The target is ubiquitin-related modifier 1 homolog from the mosquito Culex quinquefasciatus. Its site consists mostly of loops, which present a hydrophobic patch, accessible backbone groups and nearby acidic side chains.

Target sequence: MDDTIDDEVISAGSTITVEFSGGAETLFGGVREHVVPLDGSKIVLLEEMLRWLRDNLLTGDAGLFMQENTVRPGILVMINDTDWDLMGEIDYILQPGDHILFISTLHGG

Starting minibinder, 78 residues: LSREERKILRAFALFLRRHRISQRALQRAGMTKREIVRALREVLEGKGGEYERAVARLLGISPEQWEEFRRNARAALR

Computed backbone of the complex, before any changes:
């Protein structure tokens, strides 16, 4: 068994899926679904992922997505089909294979 | 959570990732983030406690793994 193959398998198991809906995708180039790597110690809690999304994928006005360290009011957050309020919100521990869904309930006109 | 509490929680998250331990059992048991942090404080105090035992049982964490976590969390808090 090749060490290179083993390393690749281990690395490939450390991602999450982020999805945008309800118009939120327009803030991210119109792309609904993104694969986000859990890169070592940089993205551990959900707050860190929010900052990463803002800094790396956001193409629109950041104020329409984030307010301080959390999402703008009017954006719903689901973690694996559960409202993030039940999962710890910005303090949620991200796990490989998680699916995070952001739904904008306010639509830009 | 306070800044210190977030550092402890973050250290725990990295510990879970290193050992490929899923937190889903904690979620199914309905443990809140504050209860998890309380468990982690019990581990750092070294006195044992109801929350520490619950987390260890739900996640299958051995005493040796808790010792590793304790060292890592203390380093993160410096």
């Amino acid at each position: 068994m090749d060490d290179t193959i083993d390393d690749e398998v281990i690395s490939a198991g450390s991602t999450i899926t982020v999805e945008f809906s309800g118009g939120a995708e327009t803030l991210f180039g119109g792309v609904r679904e993104h694969v986000v790597p859990l890169d070592g110690s940089k993205i551990v809690l959900l707050e860190e992922m929010l900052r990463w999304l803002r800094d790396n994928l956001l193409t629109g006005d950041a104020g329409l997505f984030m307010q301080e360290n959390t999402v703008r009011p009017g954006i719903l957050v689901m973690i694996n089909d559960t409202d993030w309020d039940l999962m710890g919100e910005i303090d949620y521990i991200l796990q490989p294979g998680d699916h995070i869904l952001f739904i904008s309930t306010l639509h830009g006109g | 959570l306070s800044r210190e509490e977030r550092k402890i929680l973050r250290a725990f998250a990295l510990f879970l990732r290193r050992h490929r331990i899923s937190q889903r059992a904690l979620q199914r048991a309905g443990m809140t983030k504050r209860e998890i942090v309380r468990a982690l404080r019990e581990v750092l105090e070294g006195k044992g406690g109801e929350y520490e035992r619950a987390v260890a049982r739900l996640l299958g964490i051995s005493p040796e793994q808790w010792e590793e976590f304790r060292r890592n969390a203390r380093a993160a808090l410096r």

Target residues are always labelled as such; all others belong to the binder. At the start, Leu9, Ala13 and Leu14 of helix 1 cover target Val44, Leu45 and Ile93. Arg6 and Arg10 form salt bridges with target Asp91 and Glu48, and Arg17 hydrogen-bonds to the target backbone.

All structures and binding changes come from a model that scores predicted interfaces, not from measurement. Each variant is built on, and compared with, the incumbent, the best design so far.

## Variant 1: Gln23Tyr

Predicted binding is weaker with Gln23Tyr. This loop residue keeps its hydrogen bond to the backbone of target Ile93 and gains contact with target Tyr92, but loses its backbone hydrogen bond to target Gln95. Arg17 also loses its bond to target Ile43. The added packing may not repay those losses.

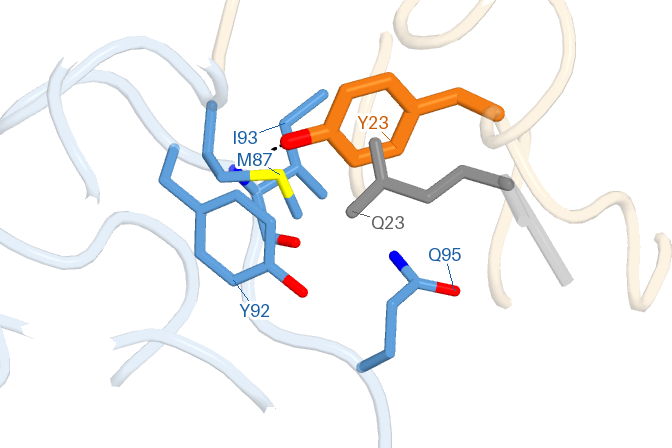
Gln23Tyr, with the old side chain gray, the new one orange, and target Met87, Tyr92, Ile93 and Gln95 blue. Only one of the repeated predictions is pictured each time, with dashes for its possible hydrogen bonds; only those that persist from model to model count as bonds in the text.

## Variant 2: Gln23Asn + Lys33Met

Gln23Asn + Lys33Met is predicted to boost binding and becomes the incumbent. The shorter Asn23 leaves target Ile93 and adds a hydrogen bond to target Gln95, as does Ser22. In helix 3, Met33 rests against target Gly88, which lysine only grazed. Either swap could supply the gain.

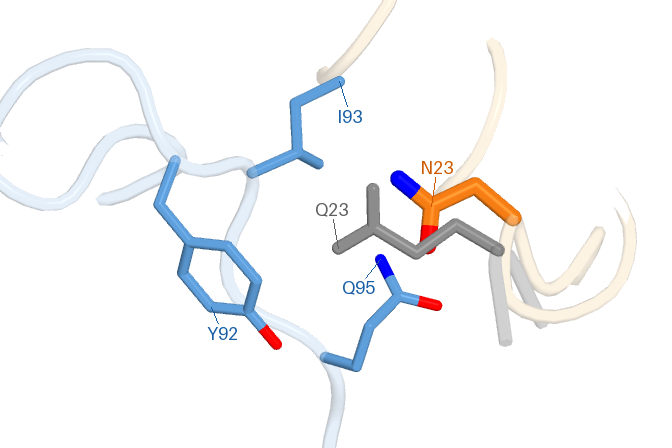
Gln23Asn beside target Tyr92, Ile93 and Gln95.

## Variant 3: Leu16Met + Gln27Tyr

Leu16Met + Gln27Tyr is predicted to be neutral, so neither swap is kept. Met16 in helix 1 only brushes target Ile93 and Gln95, while Tyr27 in helix 2 lies against target Met87, as glutamine did. Asn23 gains contacts, but Ala13 and Arg17 leave target Val44.

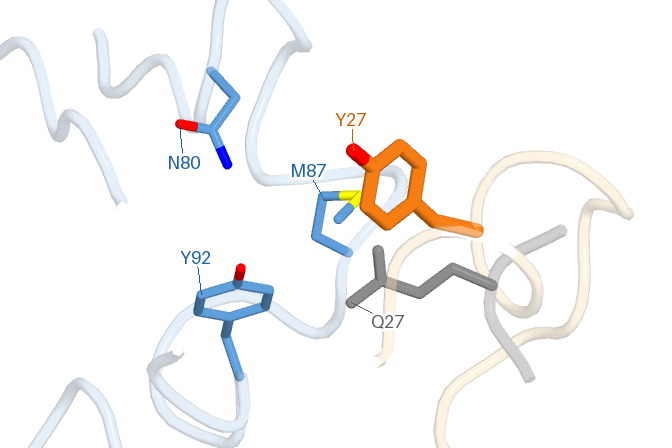
Gln27Tyr near target Asn80, Met87 and Tyr92.

## Variant 4: Ala13Ile

With Ala13Ile the design is far less likely to bind, by the model. Alanine fits against target Val44 and Ile93, whereas the variant cannot be placed reliably on the target. A bulky, branched side chain probably has no room here, even though the surface is hydrophobic.

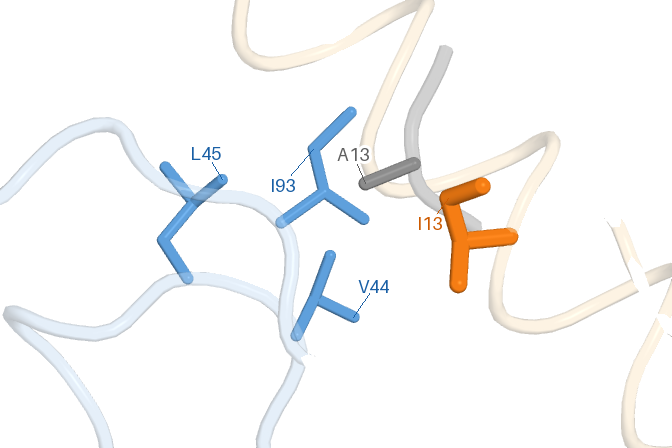
Ala13Ile with target Val44, Leu45 and Ile93.

## Variant 5: Asn23Trp + Gln27Trp

Asn23Trp + Gln27Trp leaves predicted binding about level. Trp23 spreads over target Tyr92, Ile93 and Gln95, Trp27 stays on target Met87, and Arg20 reaches target Asp6. Losses in helix 1 may offset this: Arg6 parts from target Asp91, and Ala13 and Leu14 from target Val44.

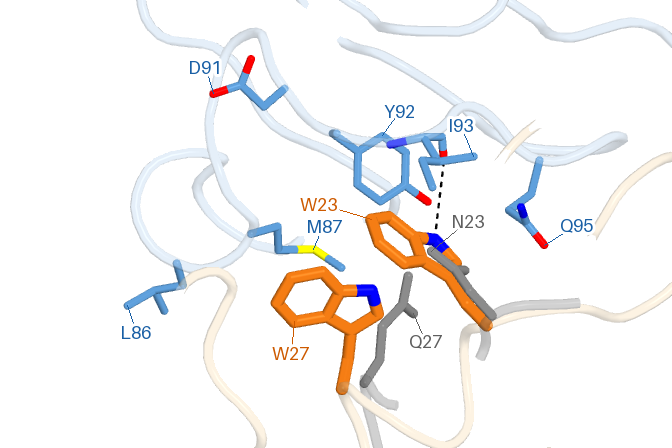
Asn23Trp + Gln27Trp near target Met87, Tyr92, Ile93 and Gln95.

## Variant 6: Glu35Ala

The model rates Glu35Ala neutral. Neither side chain at this helix 3 position makes a lasting target contact. Arg6 loses its salt bridge to target Asp91, at no evident cost.

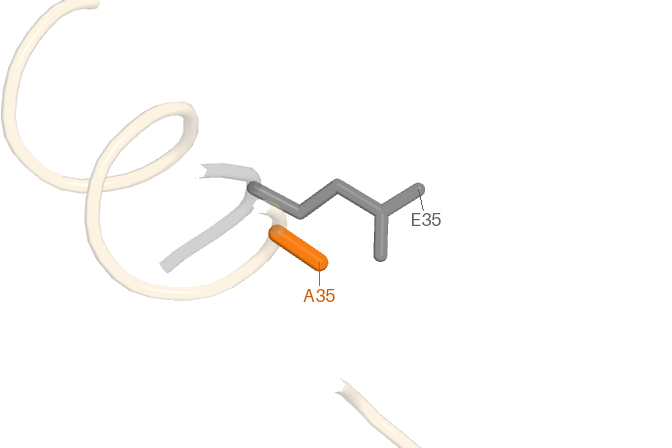
Glu35Ala, with no target residue close enough to draw.

## Variant 7: Gln27Tyr

Alone, Gln27Tyr is probably inferior by the score. The ring keeps contact with target Met87 and adds target Tyr92, but Ser22 loses its hydrogen bond to target Gln95 and Arg6 its salt bridge to target Asp91. Accommodating the ring may shift the binder.

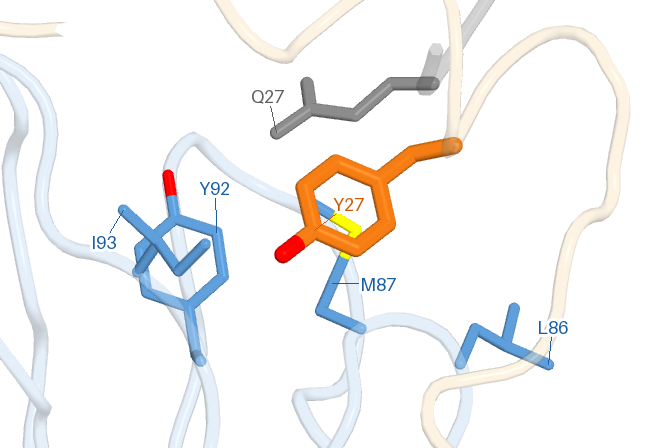
Gln27Tyr beside target Leu86, Met87, Tyr92 and Ile93.

## Variant 8: Phe12Lys

Phe12Lys is predicted to diminish binding sharply. Phe12, in helix 1, lies against target Ile93 in the incumbent; with lysine, the model finds no dependable arrangement. A charge likely suits this hydrophobic spot poorly, and removing the ring may also unsettle the binder's fold.

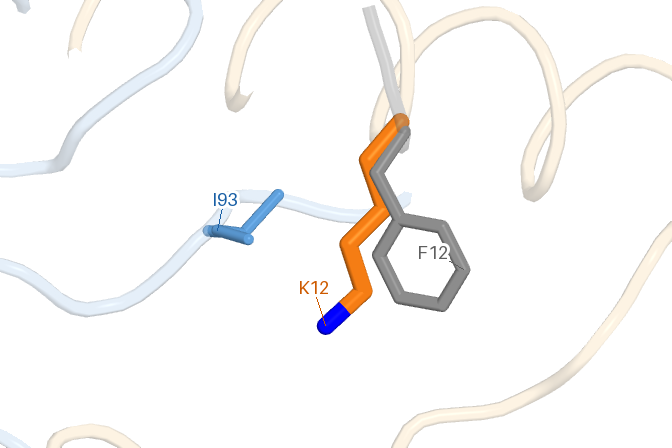
Phe12Lys near target Ile93, with the old binder laid onto the new pose.

## Variant 9: Arg24Ser

Predicted binding weakens with Arg24Ser. From helix 2, arginine lies along target Gln95 and forms a salt bridge with target Asp98. Serine, short and uncharged, hardly reaches the former and loses the latter, which plausibly explains the decline.

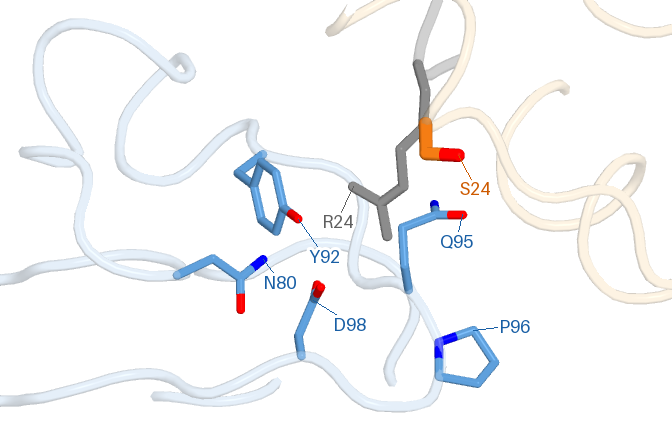
Arg24Ser near target Gln95, Pro96 and Asp98.

## Variant 10: Arg6Thr + Ala13Ile

Arg6Thr + Ala13Ile is predicted to be strongly deleterious. Threonine cannot reproduce the salt bridges from Arg6 to target Glu47 and Asp91, and no trustworthy complex emerges. Because Ala13Ile alone has a similar effect, the cost of Arg6Thr is unknown.

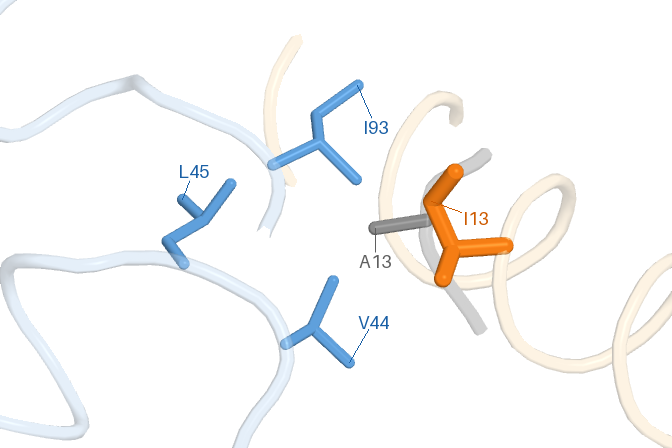
Ala13Ile beside target Val44, Leu45 and Ile93.

## Variant 11: Leu14Phe

Leu14Phe makes little difference to predicted binding. The ring preserves leucine's contact with target Val44 and extends to target Lys42, while Ser22 loses its bond to target Gln95. Position 14 seems to have room that its neighbour at 13 lacks.

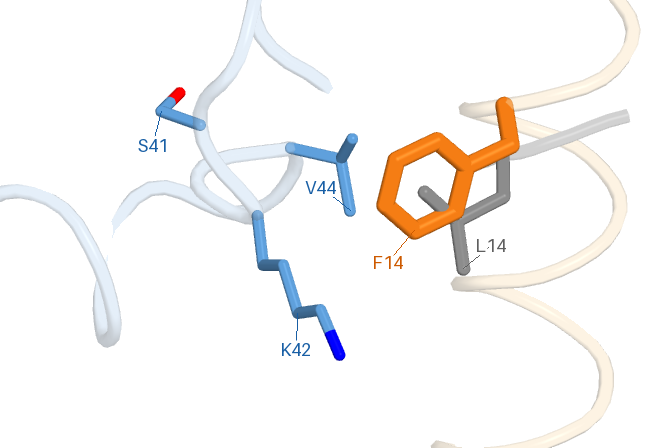
Leu14Phe with target Ser41, Lys42 and Val44.

## Variant 12: Leu1Met

Leu1Met is superior by the score and joins Asn23 and Met33 in the incumbent. Both leucine and methionine rest against target Asp91 from the binder's N-terminus, and nothing changes elsewhere. The contacts do not explain the gain.

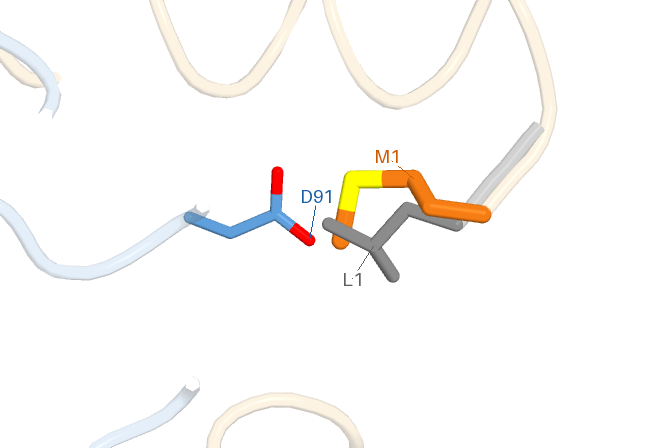
Leu1Met beside target Asp91, with the old binder laid onto the new pose.

## Variant 13: Ala25Glu + Met33Ala

Predicted binding is much weaker with Ala25Glu + Met33Ala. Met33 skims target Met87, Gly88, Asp91 and Tyr92 in the incumbent; alanine loses this light contact, and Gln27 leaves target Met87. Position 25 in helix 2 has no stable target contact either way, though glutamate could disturb the binder's own packing. The two effects cannot be separated.

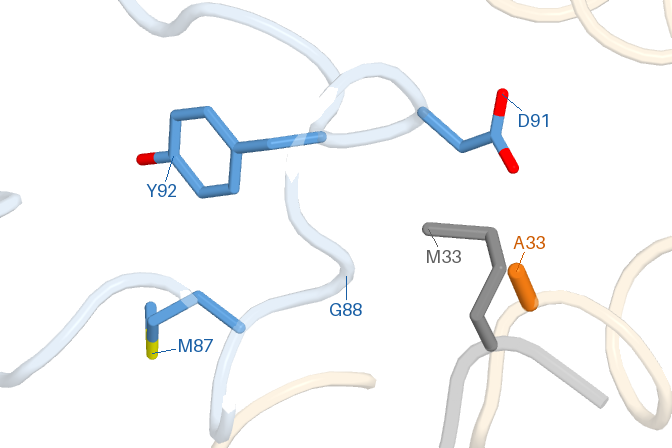
Met33Ala near target Met87, Gly88, Asp91 and Tyr92.

## Variant 14: Met1Arg + Arg10His

Met1Arg + Arg10His makes the design less likely to bind, by the model. Arg1 adds a salt bridge to target Asp91, but His10 offers target Glu48 only a hydrogen bond in place of a salt bridge and misses the backbone of target Lys42. Leu9 leaves target Leu45 and Ile93, and Arg6 approaches the like charge of target Arg51. Together, the swaps appear to seat helix 1 less well.

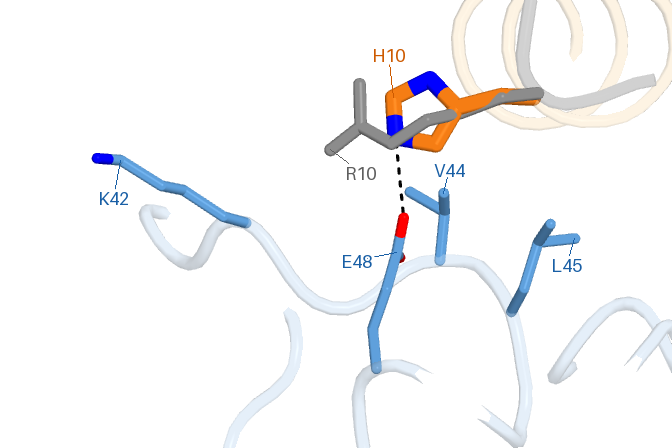
Arg10His with target Lys42, Val44, Leu45 and Glu48.

## Variant 15: His19Phe + Gln27Phe

His19Phe + Gln27Phe is inferior by the score. Position 19 in helix 1 stays out of steady contact, while Phe27 adds target Tyr92 to the existing contact with target Met87. Losses elsewhere may outweigh this, including Ala13 against target Val44 and the Ser22 bond to target Gln95.

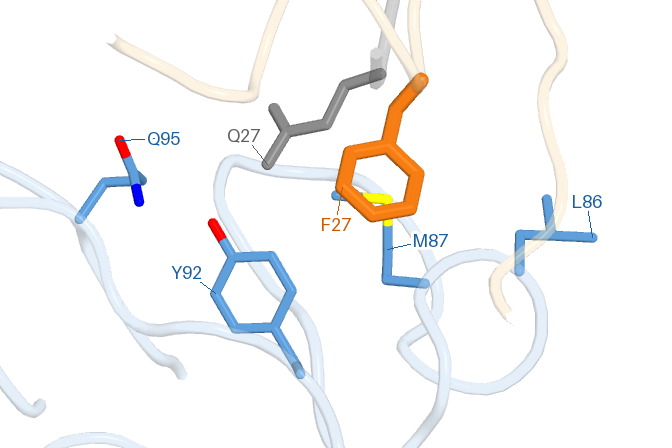
Gln27Phe near target Leu86, Met87, Tyr92 and Gln95.

## Variant 16: Ala75Glu

Predicted binding is essentially unchanged by Ala75Glu. This helix 5 position lies outside the interface with either residue. Arg18 gains bonds to the target's N-terminal backbone and Gln27 leaves target Met87, with no net benefit.

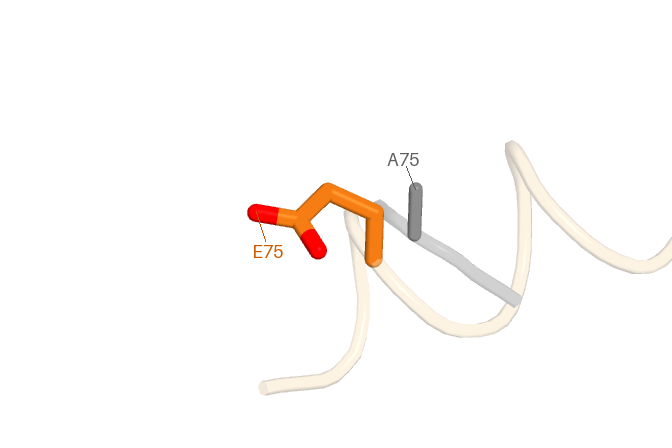
Ala75Glu, with no target residue near enough to show.

## Variant 17: Gln27Phe

On its own, Gln27Phe is predicted to be deleterious. The ring again spans target Met87 and Tyr92, and again Arg10 loses packing against target Glu48 and Ala13 against target Val44. The repetition suggests that phenylalanine here gains local contact at the expense of helix 1.

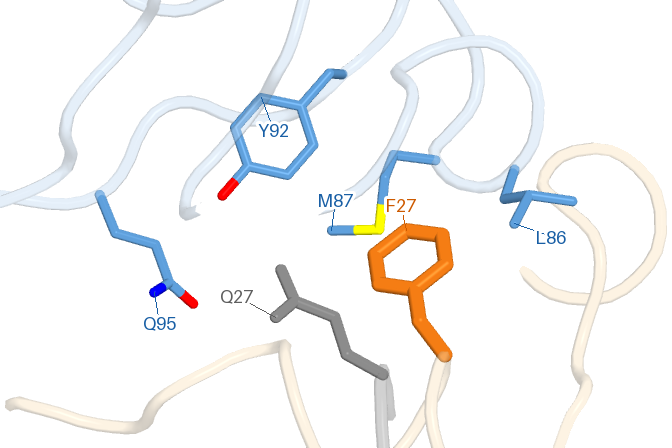
Gln27Phe beside target Leu86, Met87, Tyr92 and Gln95.

## Variant 18: Ala13Gly + His19Asn

Predicted binding is stronger with Ala13Gly + His19Asn, and both swaps are kept. Glycine only grazes target Val44 and Ile93, but Arg10 and Leu14 now engage target Ser41, with Arg10 leaving the backbone of target Lys42 and adding contact with target Leu45. Removing the methyl group may let the helix settle closer. Position 19 still makes no lasting contact, but neither swap is tested alone.

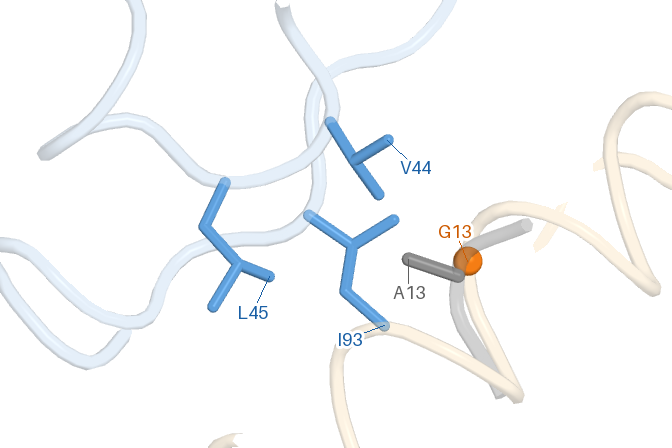
Ala13Gly with target Val44, Leu45 and Ile93.

## Variant 19: Ser22His + Asn23Gln

Ser22His + Asn23Gln roughly ties with the incumbent by the score and is not kept. His22 trades a hydrogen bond with target Gln95 for packing against target Pro96. Gln23 reaches the backbone of target Ile93 and retains the backbone bond to target Gln95, so the loop seems to exchange comparable contacts.

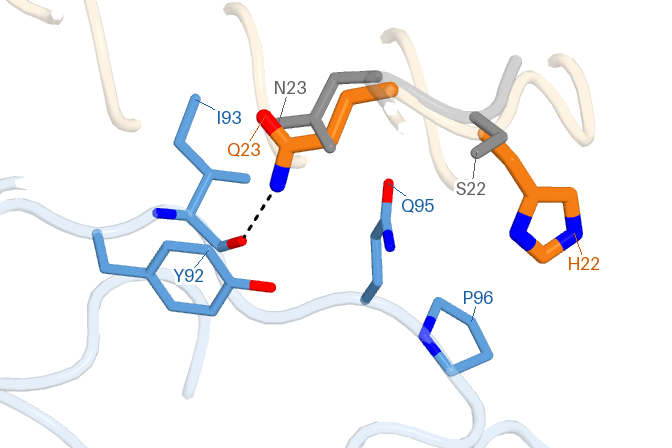
Ser22His + Asn23Gln near target Tyr92, Ile93, Gln95 and Pro96.

## The final design

The best design is variant 18, carrying Leu1Met + Ala13Gly + His19Asn + Gln23Asn + Lys33Met. Its predicted binding is far stronger than that of the start, and its interface is modelled with confidence.

Final sequence: MSREERKILRAFGLFLRRNRISNRALQRAGMTMREIVRALREVLEGKGGEYERAVARLLGISPEQWEEFRRNARAALR

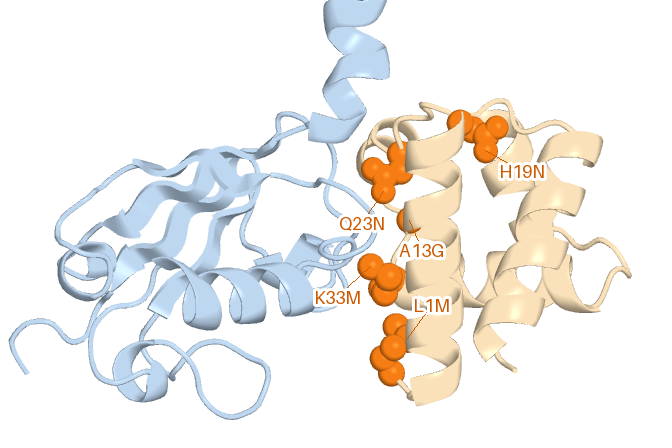
The final complex, with the target pale blue, the binder pale orange, and side chains that differ from the start as orange spheres.

## What the target wants

The predictions favor a helix lying close against target Val44, Leu45 and Ile93, with hydrophobic side chains at binder positions 9, 12 and 14 and a very small residue at 13. Long, positive side chains surround this patch: Arg6 and Arg10 pair with target Glu47, Asp91 and Glu48, while Arg17 bonds to the backbone of target Leu38, Gly40 and Ile43.

Beyond that helix, they favor hydrogen bonds from positions 22 and 23 to target Gln95, arginine at 24 and glutamine at 27. Methionine is preferred at 1, and apparently at 33, although that position only changes alongside others.

They disfavor isoleucine at 13, lysine at 12 and trimming Arg24 to serine. Aromatic rings at 23 or 27 are at best predicted to be neutral, and they come with lost contacts along helix 1, so a swap is best judged by its effect on the whole interface.